User: A phenylalanine sits in a loop among the helices of the site I'm looking at, on a DUF6794 domain-containing protein from Paenibacillus. The binder is a nanobody.

Target: MVNRKRFSSVEEAADHIIANDIDQSTRDHVLQLDRGELISLHFTLGMYVRNNYEVTITDDDPMFPTHPDDVSFKVLEEIHRKLKSDLYV

Starting nanobody: EVQLLESGGGEVQPGGSLRLSCAASGFTISDDPMSWYRQAPGKQREWVSVILTDGSIRYAESVKGRFTISRDNAKNTLYLQMSSLRAEDTAVYYCAKWDTGGRPVSLYWGQGTLVTVKP

The predicted pose of the binder on its target:
Amino acid sequence: MVNRKRFSSVEEAADHIIANDIDQSTRDHVLQLDRGELISLHFTLGMYVRNNYEVTITDDDPMFPTHPDDVSFKVLEEIHRKLKSDLYV
Amino acid sequence: EVQLLESGGGEVQPGGSLRLSCAASGFTISDDPMSWYRQAPGKQREWVSVILTDGSIRYAESVKGRFTISRDNAKNTLYLQMSSLRAEDTAVYYCAKWDTGGRPVSLYWGQGTLVTVKP
């Protein structure tokens, strides 16, 4: 059984992945995408996130928890936002 | 060394068909997600299709019903069967390998093969 690393927030997970898990070719690819194109990563980087990390969603409803696909997509959106911001900071 | 070598591009009339091949070496194509992308002149590269390690397949909406992705694990080769081709399908087509099984997550590209659909 593989224990997945846990993050307490989407932002924490995104910071970790940017710092440790992706190379320049992956960064460059993500940077060229528009927000509407991020779904194209669902089965690649998104799958990596789902397989490797457990990410807590603040105020998640325990009766209707956020689906893992949506959790990983929130992480992808945050990665994208942070990479785009670094170009101007 | 990971290498991806696309072939099968060329000129075709509207409504025609082409089959693209991507010969892979340095890894086993069934071990990673494999994708096709394309880049039309003056446009950003766009995703076309993916085949996952479990054999699950997805397509961009613009190519559904016209393009078929497949792989031949014995030949270590990825394919894209294109049919009902339109002028807007004109692009350089790239085979891509996602390495999602380790760190870093990496994206490897082939050299590309040009598909031209004459007006």
């Amino acid at each position: 059984m593989v224990n997945r690393k846990r993050f307490s927030s989407v932002e924490e997970a995104a910071d970790h992945i940017i710092a440790n898990d992706i190379d320049q070719s992956t960064r460059d690819h993500v940077l060229q995408l528009d927000r509407g194109e991020l779904i194209s990563l669902h089965f690649t980087l998104g799958m990596y996130v789902r397989n490797n990390y457990e990410v807590t969603i603040t105020d998640d409803d325990p009766m209707f928890p956020t689906h893992p696909d949506d959790v990983s997509f929130k992480v992808l959106e945050e990665i994208h936002r942070k990479l785009k911001s670094d170009l101007y900071v | 060394e990971v290498q991806l070598l696309e072939s099968g591009g060329g000129e075709v009339q509207p409504g025609g068909s082409l089959r693209l091949s991507c010969a892979a070496s340095g890894f086993t194509i069934s071990d990673d997600p494999m994708s096709w992308y394309r880049q039309a002149p003056g446009k950003q590269r766009e995703w076309v299709s993916v085949i996952l390690t479990d054999g699950s397949i997805r397509y961009a909406e613009s190519v559904k019903g016209r393009f078929t992705i497949s792989r031949d694990n014995a030949k270590n080769t990825l394919y894209l069967q294109m049919s009902s081709l339109r002028a807007e399908d004109t692009a350089v087509y790239y085979c891509a390998k996602w390495d999602t099984g380790g760190r870093p997550v990496s994206l490897y590209w082939g050299q590309g093969t040009l598909v031209t659909v004459k007006p």

Reply: All structures and outcomes here are model predictions, so experiments might show something different. Numbering runs sequentially along each chain rather than by an antibody scheme. Each variant is compared with the working design, the best one so far.

User: Is P104R, in CDR3, better, worse or a tie?

Reply: Far better, as predicted, and it becomes the working design. The starting nanobody cannot be placed reliably on the target, whereas this variant can. Arg104 only grazes target Asn20, Asp21, Ile22, Asp23 and Tyr48, so direct contacts explain little. Removing proline may free the loop's backbone, and a positive charge may suit the nearby aspartates.

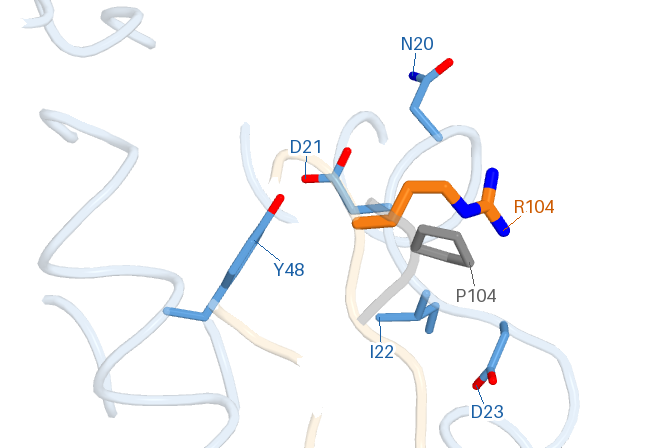
P104R near target Asn20, Asp21, Asp23 and Tyr48, with the old side chain gray, the new one orange and target residues blue. These views use one predicted model apiece and draw its polar contacts as dashes; some don't hold up in repeat predictions, and the text doesn't count them.

User: Should I expect L52Q to leave binding intact, or change it?

Reply: Expect a change for the worse, so Leu52 stays. This CDR2 leucine rests against target Phe43. Glutamine keeps that contact and hydrogen-bonds to the Phe43 backbone, while binder Tyr37 gains a hydrogen bond to target His29. The new bonds may not repay the cost of putting a polar amide against a hydrophobic ring.

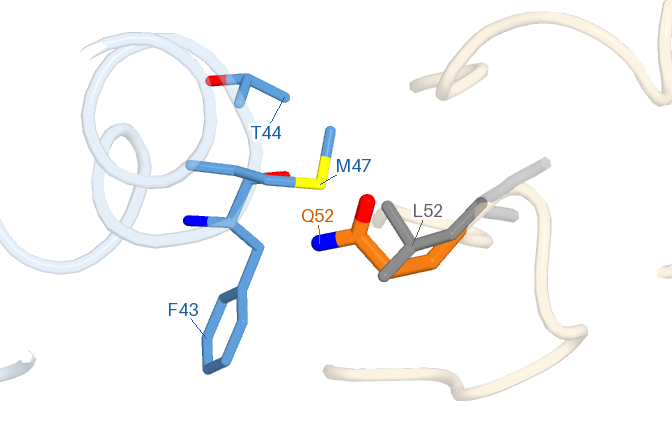
L52Q beside target Phe43, Thr44 and Met47.

User: Should W98H boost binding?

Reply: No, expect a steep decline. In CDR3, Trp98 lies against target Thr26, His29, Leu41 and Thr44, and with histidine no dependable binding arrangement emerges. The smaller, more polar ring probably cannot cover that surface.

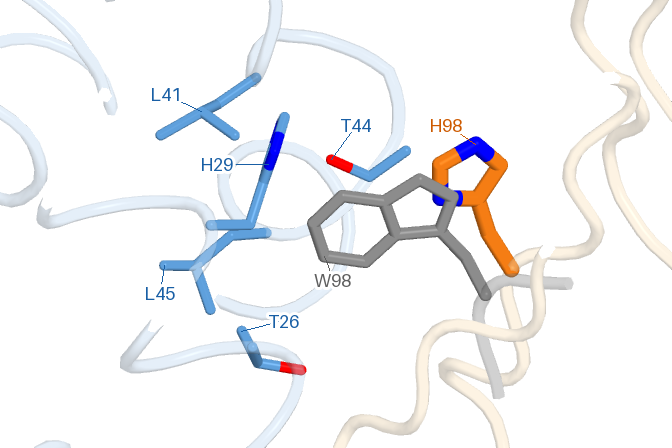
W98H among target Thr26, His29, Leu41, Thr44 and Leu45.

User: Is binding increased, decreased or unchanged with R58Y?

Reply: Essentially unchanged in the prediction, so Arg58 remains in CDR2. Either side chain leans on target Phe43. Binder Arg104 gains contact with target Asp23, and the binder's Val105 backbone bonds to target Thr26, without evident benefit.

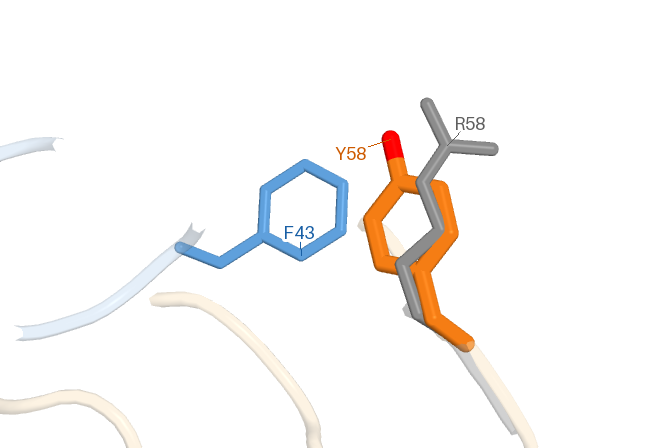
R58Y next to target Phe43.

User: Any binding penalty from V105R?

Reply: Yes, a large predicted penalty. Val105 in CDR3 nestles against target Ile22, Leu45 and Tyr48, while its backbone hydrogen-bonds to the backbones of target Asp21 and Asp23. With arginine, the nanobody has no reliable placement. A long, charged side chain probably fits poorly in that hydrophobic patch.

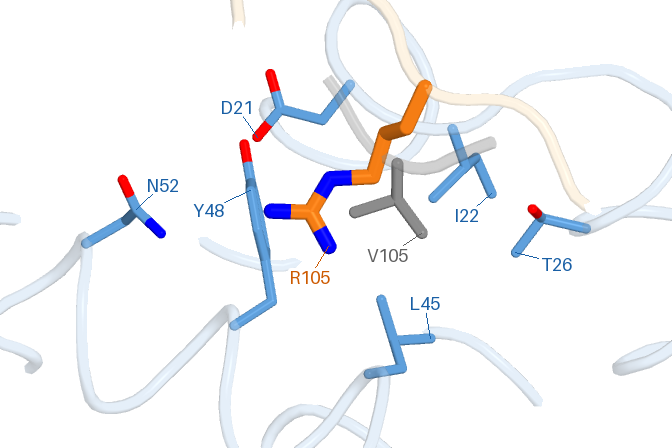
V105R laid onto the earlier design's pose, near target Ile22, Leu45 and Tyr48.

User: Would S106V be a step backward?

Reply: No, the prediction is more like standing still, and the replacement is not kept. Ser106 in CDR3 only brushes target Asp23 and Thr26. Valine settles against Asp23, as does binder Arg104, but a nonpolar group may gain little beside an aspartate.

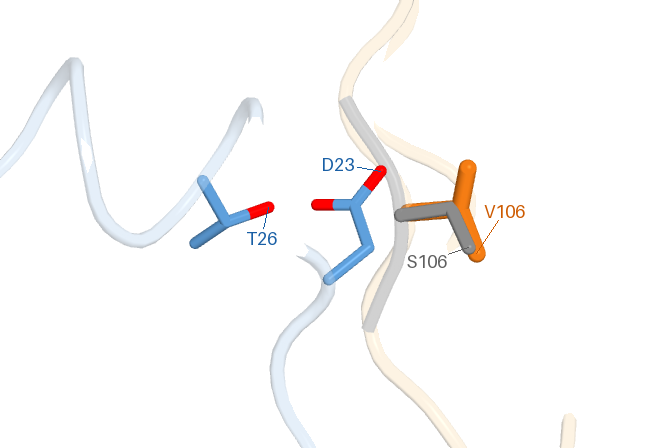
S106V near target Asp23 and Thr26.

User: How would you tag T100I: better, worse or tie?

Reply: Far better in the model, and it joins P104R in the working design. Thr100 in CDR3 contacts target Tyr48, whereas isoleucine also reaches Thr44 and Met47. Binder Val105 gains contact with target Thr26 too. The larger, nonpolar side chain plausibly buries more of this mostly hydrophobic surface.

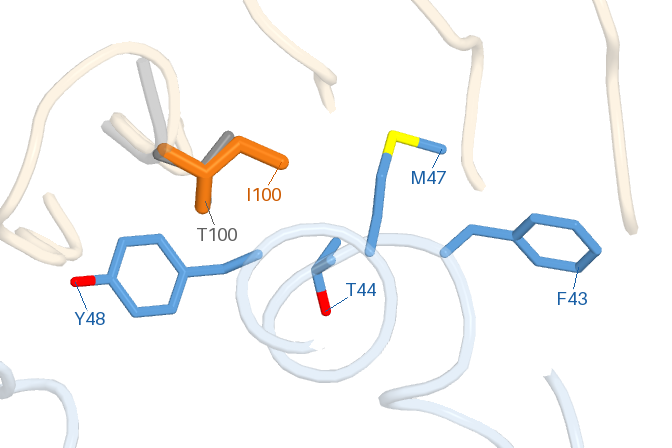
T100I beside target Phe43, Thr44, Met47 and Tyr48.

User: Does R104L leave binding intact, or change it?

Reply: It changes predicted binding much for the worse. In the working design, Arg104 hydrogen-bonds to the backbone of target Asn20, while leucine merely lies against target Asp21 and Asp23. The binder also loses backbone hydrogen bonds from Arg45 to target Gln32 and from Arg103 to target Tyr48, plus Val105's packing against target Thr26. New bonds from its Val105 backbone to Thr26 and from its Ser106 to Asp23 do not compensate. This acidic stretch seems to prefer arginine, beyond any benefit of removing proline.

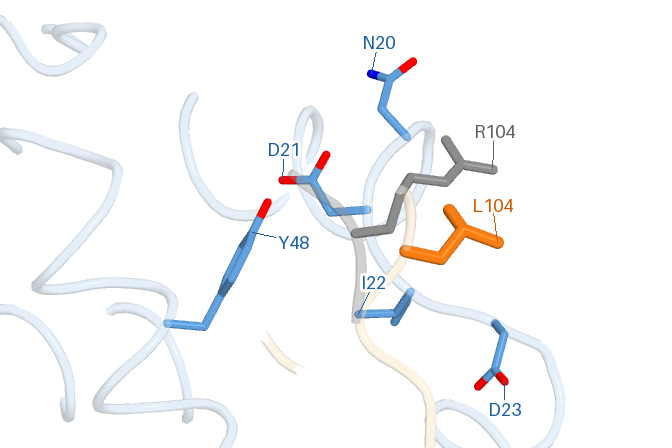
R104L near target Asn20, Asp21, Asp23 and Tyr48.

User: Should I expect a boost from I29V?

Reply: No, expect no real change, and Ile29 stays. Neither side chain makes lasting contact with the target from this CDR1 position, which probably explains the indifference.

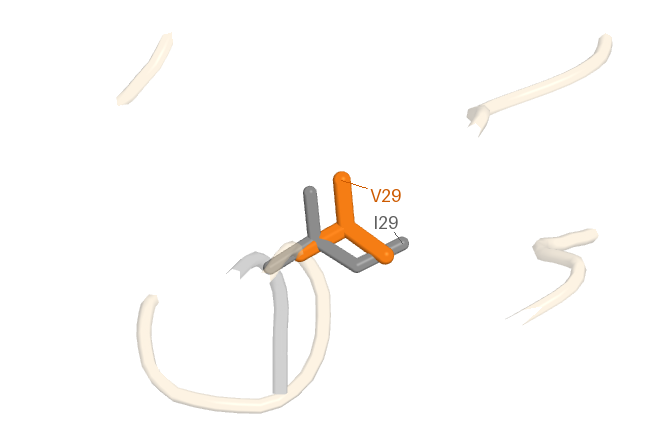
I29V, with no target residue close enough to draw.

User: How would you classify the effect of R103K?

Reply: Predicted binding is about unchanged, so Arg103 stays. Both residues hydrogen-bond to target Tyr48 through the CDR3 backbone, which swapping one positive side chain for another leaves available.

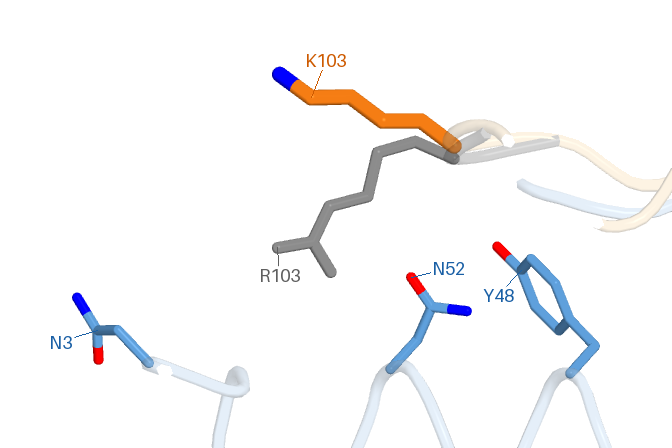
R103K near target Asn3, Tyr48 and Asn52.

User: Does S106N carry a penalty?

Reply: None; it's a predicted bonus, and the working design takes it on. Binder Asn106 sits against target Asp23, where serine only skims Asp23 and Thr26. Valine makes that contact too without helping, albeit in an earlier design, so contact alone is no explanation. A polar amide may suit the aspartate better, though no hydrogen bond is evident.

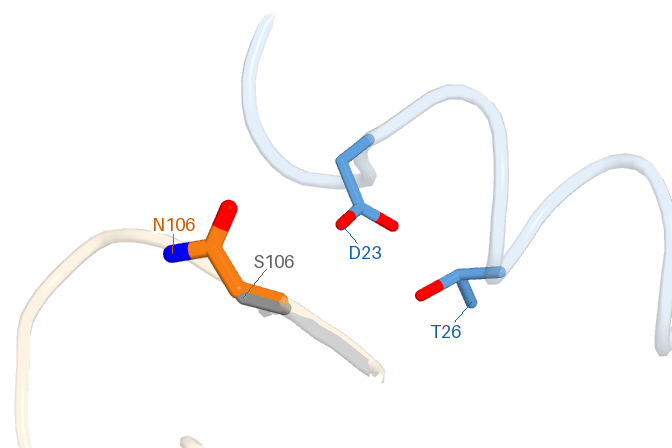
S106N near target Asp23 and Thr26.

User: Would R103P set this binder back?

Reply: No, modelled binding stands about still, and the working design keeps Arg103. The backbone hydrogen bond to target Tyr48 survives even with proline. Together with the lysine variant, this suggests that the main chain matters here and the charge is dispensable.

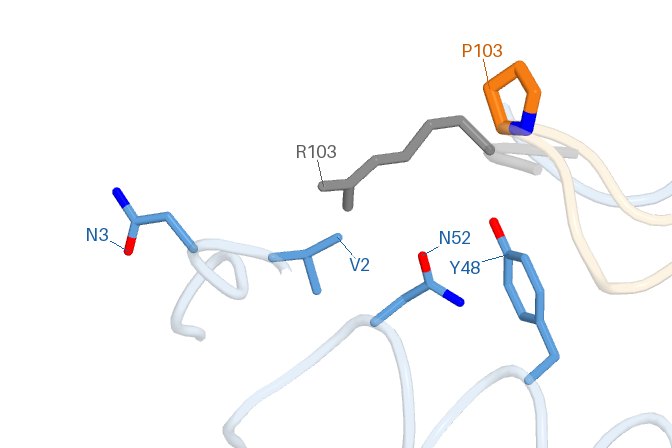
R103P near target Val2, Asn3, Tyr48 and Asn52.

User: On the present working design, is V105R better, worse or a tie?

Reply: Far worse again, by prediction. Binder Val105 now touches target Thr26 as well as Ile22, Leu45 and Tyr48, and retains its backbone pairing with Asp21 and Asp23. Arginine again leaves the complex without a trustworthy arrangement, so the improvements nearby apparently cannot rescue it.

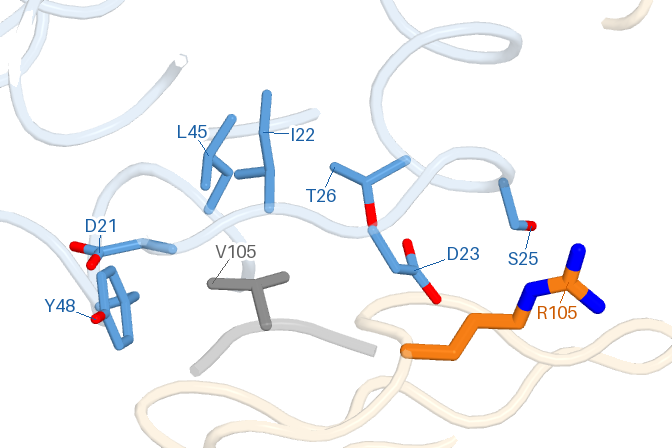
V105R laid onto the earlier design's pose, near target Ile22, Thr26, Leu45 and Tyr48.

User: Would L52Y preserve binding or alter it?

Reply: Expect it to alter binding much for the worse. Binder Leu52 now contacts target Phe43 and Met47, and tyrosine keeps only Phe43. The binder's framework also lets go of target Gln32, losing the Gln44 contact and the Arg45 backbone bond. Since glutamine fares poorly too, position 52 seems to favor a modest, nonpolar side chain.

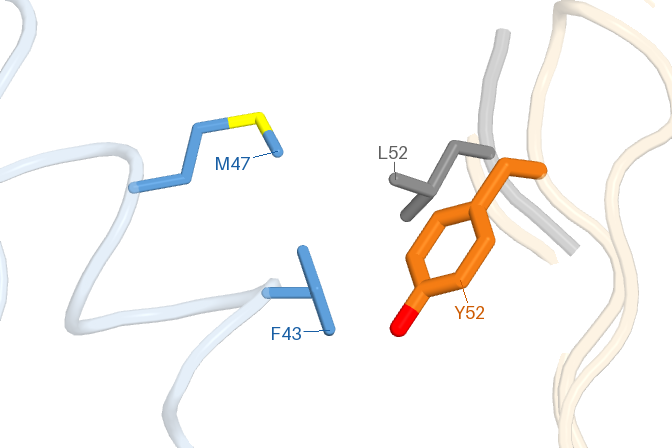
L52Y beside target Phe43 and Met47.

User: Should R58Y boost binding in the current design?

Reply: No, expect little change, and it is not adopted. Tyrosine takes over arginine's contact with target Phe43, and binder Val50 also meets that ring. Both arginine and tyrosine offer a flat group, which may serve equally well there.

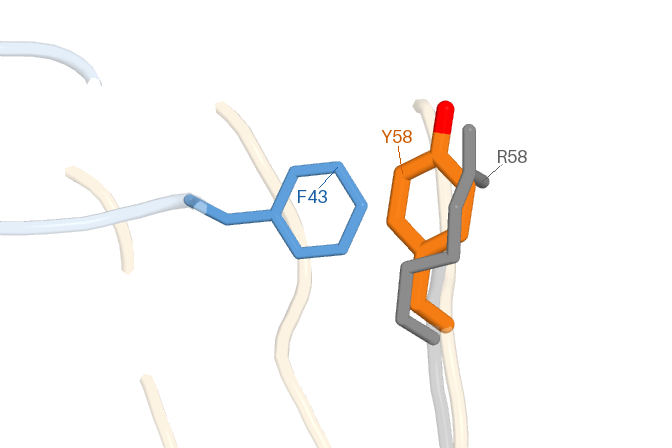
R58Y next to target Phe43.

User: Does L107V leave binding increased, decreased or unchanged?

Reply: Greatly decreased, in the prediction. Leu107 in CDR3 lies along target Ser25, Thr26 and His29, with its backbone bonded to target Asp23 and Ser25. Valine loses His29, and the backbone bonds shift to Ser25 and Thr26. Binder Gln44 and Arg45 lose target Gln32, and binder Val105 trades packing against Thr26 for a backbone bond. New contacts from binder Val50 to target Phe43 and binder Arg104 to target Asp21 do not make up for this. The shorter side chain may unsettle how the nanobody sits.

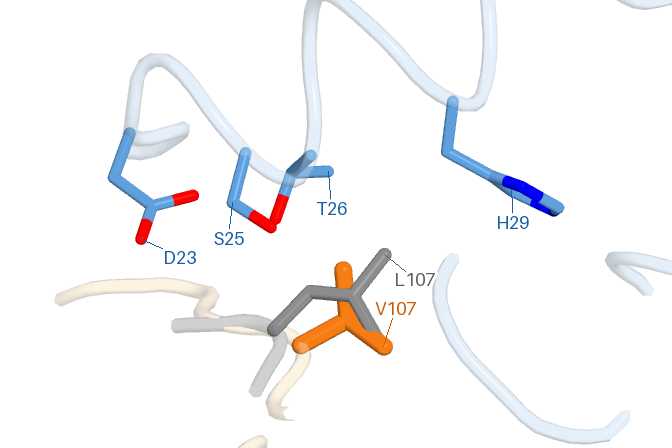
L107V beside target Asp23, Ser25, Thr26 and His29.

User: Any penalty from W98F?

Reply: Yes, a heavy one is predicted. Binder Trp98 spans target Thr26, His29, Leu41 and Thr44, but phenylalanine retains only Thr44. A new hydrogen bond from binder Tyr37 to target His29 does not offset the loss. With histidine also faring badly, tryptophan's size appears to matter more than simply having an aromatic ring.

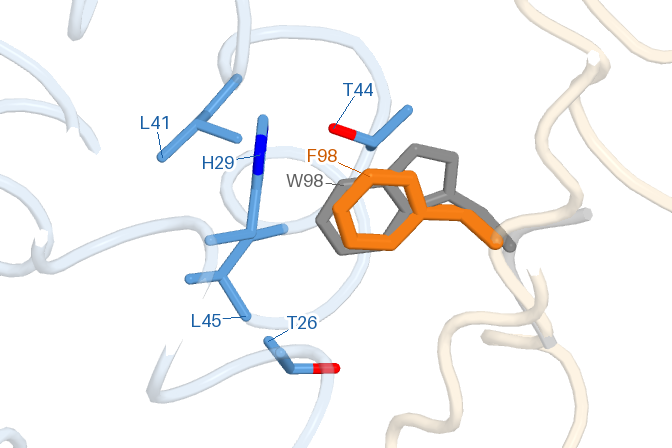
W98F among target Thr26, His29, Leu41, Thr44 and Leu45.

User: Which design comes out best overall?

Reply: The one carrying T100I, P104R and S106N, all in CDR3. It is predicted to bind far better than the start, with a confidently modelled interface.

Final design: EVQLLESGGGEVQPGGSLRLSCAASGFTISDDPMSWYRQAPGKQREWVSVILTDGSIRYAESVKGRFTISRDNAKNTLYLQMSSLRAEDTAVYYCAKWDIGGRRVNLYWGQGTLVTVKP

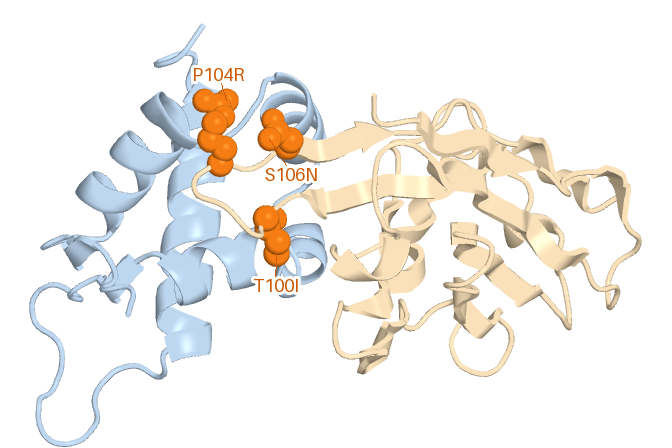
The whole final complex, with the target pale blue, the binder pale orange and the side chains that differ from the start as orange spheres.

User: What does this target want from a binder?

Reply: The predictions favor a closely fitted hydrophobic core in CDR3. That means a broad Trp98 across target Thr26, His29, Leu41 and Thr44, and a nonpolar Ile100 against target Thr44, Met47 and Tyr48. It also means a compact Val105 by target Ile22 and Leu45, and a Leu107 long enough to reach target His29.

Along the target's acidic stretch from Asn20 to Asp23, they favor backbone hydrogen bonds, a positive Arg104 and a polar Asn106. In CDR2, Leu52 suits target Phe43 and Met47. Framework residues Tyr37, Gln44, Arg45, Trp47 and Trp109 extend the interface over target Ser25, His29, Gln32 and Ser40, though no variant tests them directly.

Binder positions 29, 58 and 103 tolerate the replacements tried. The predictions argue against smaller side chains at 98 or 107, a long charged one at 105, a polar or bulky one at 52, and leucine or proline at 104.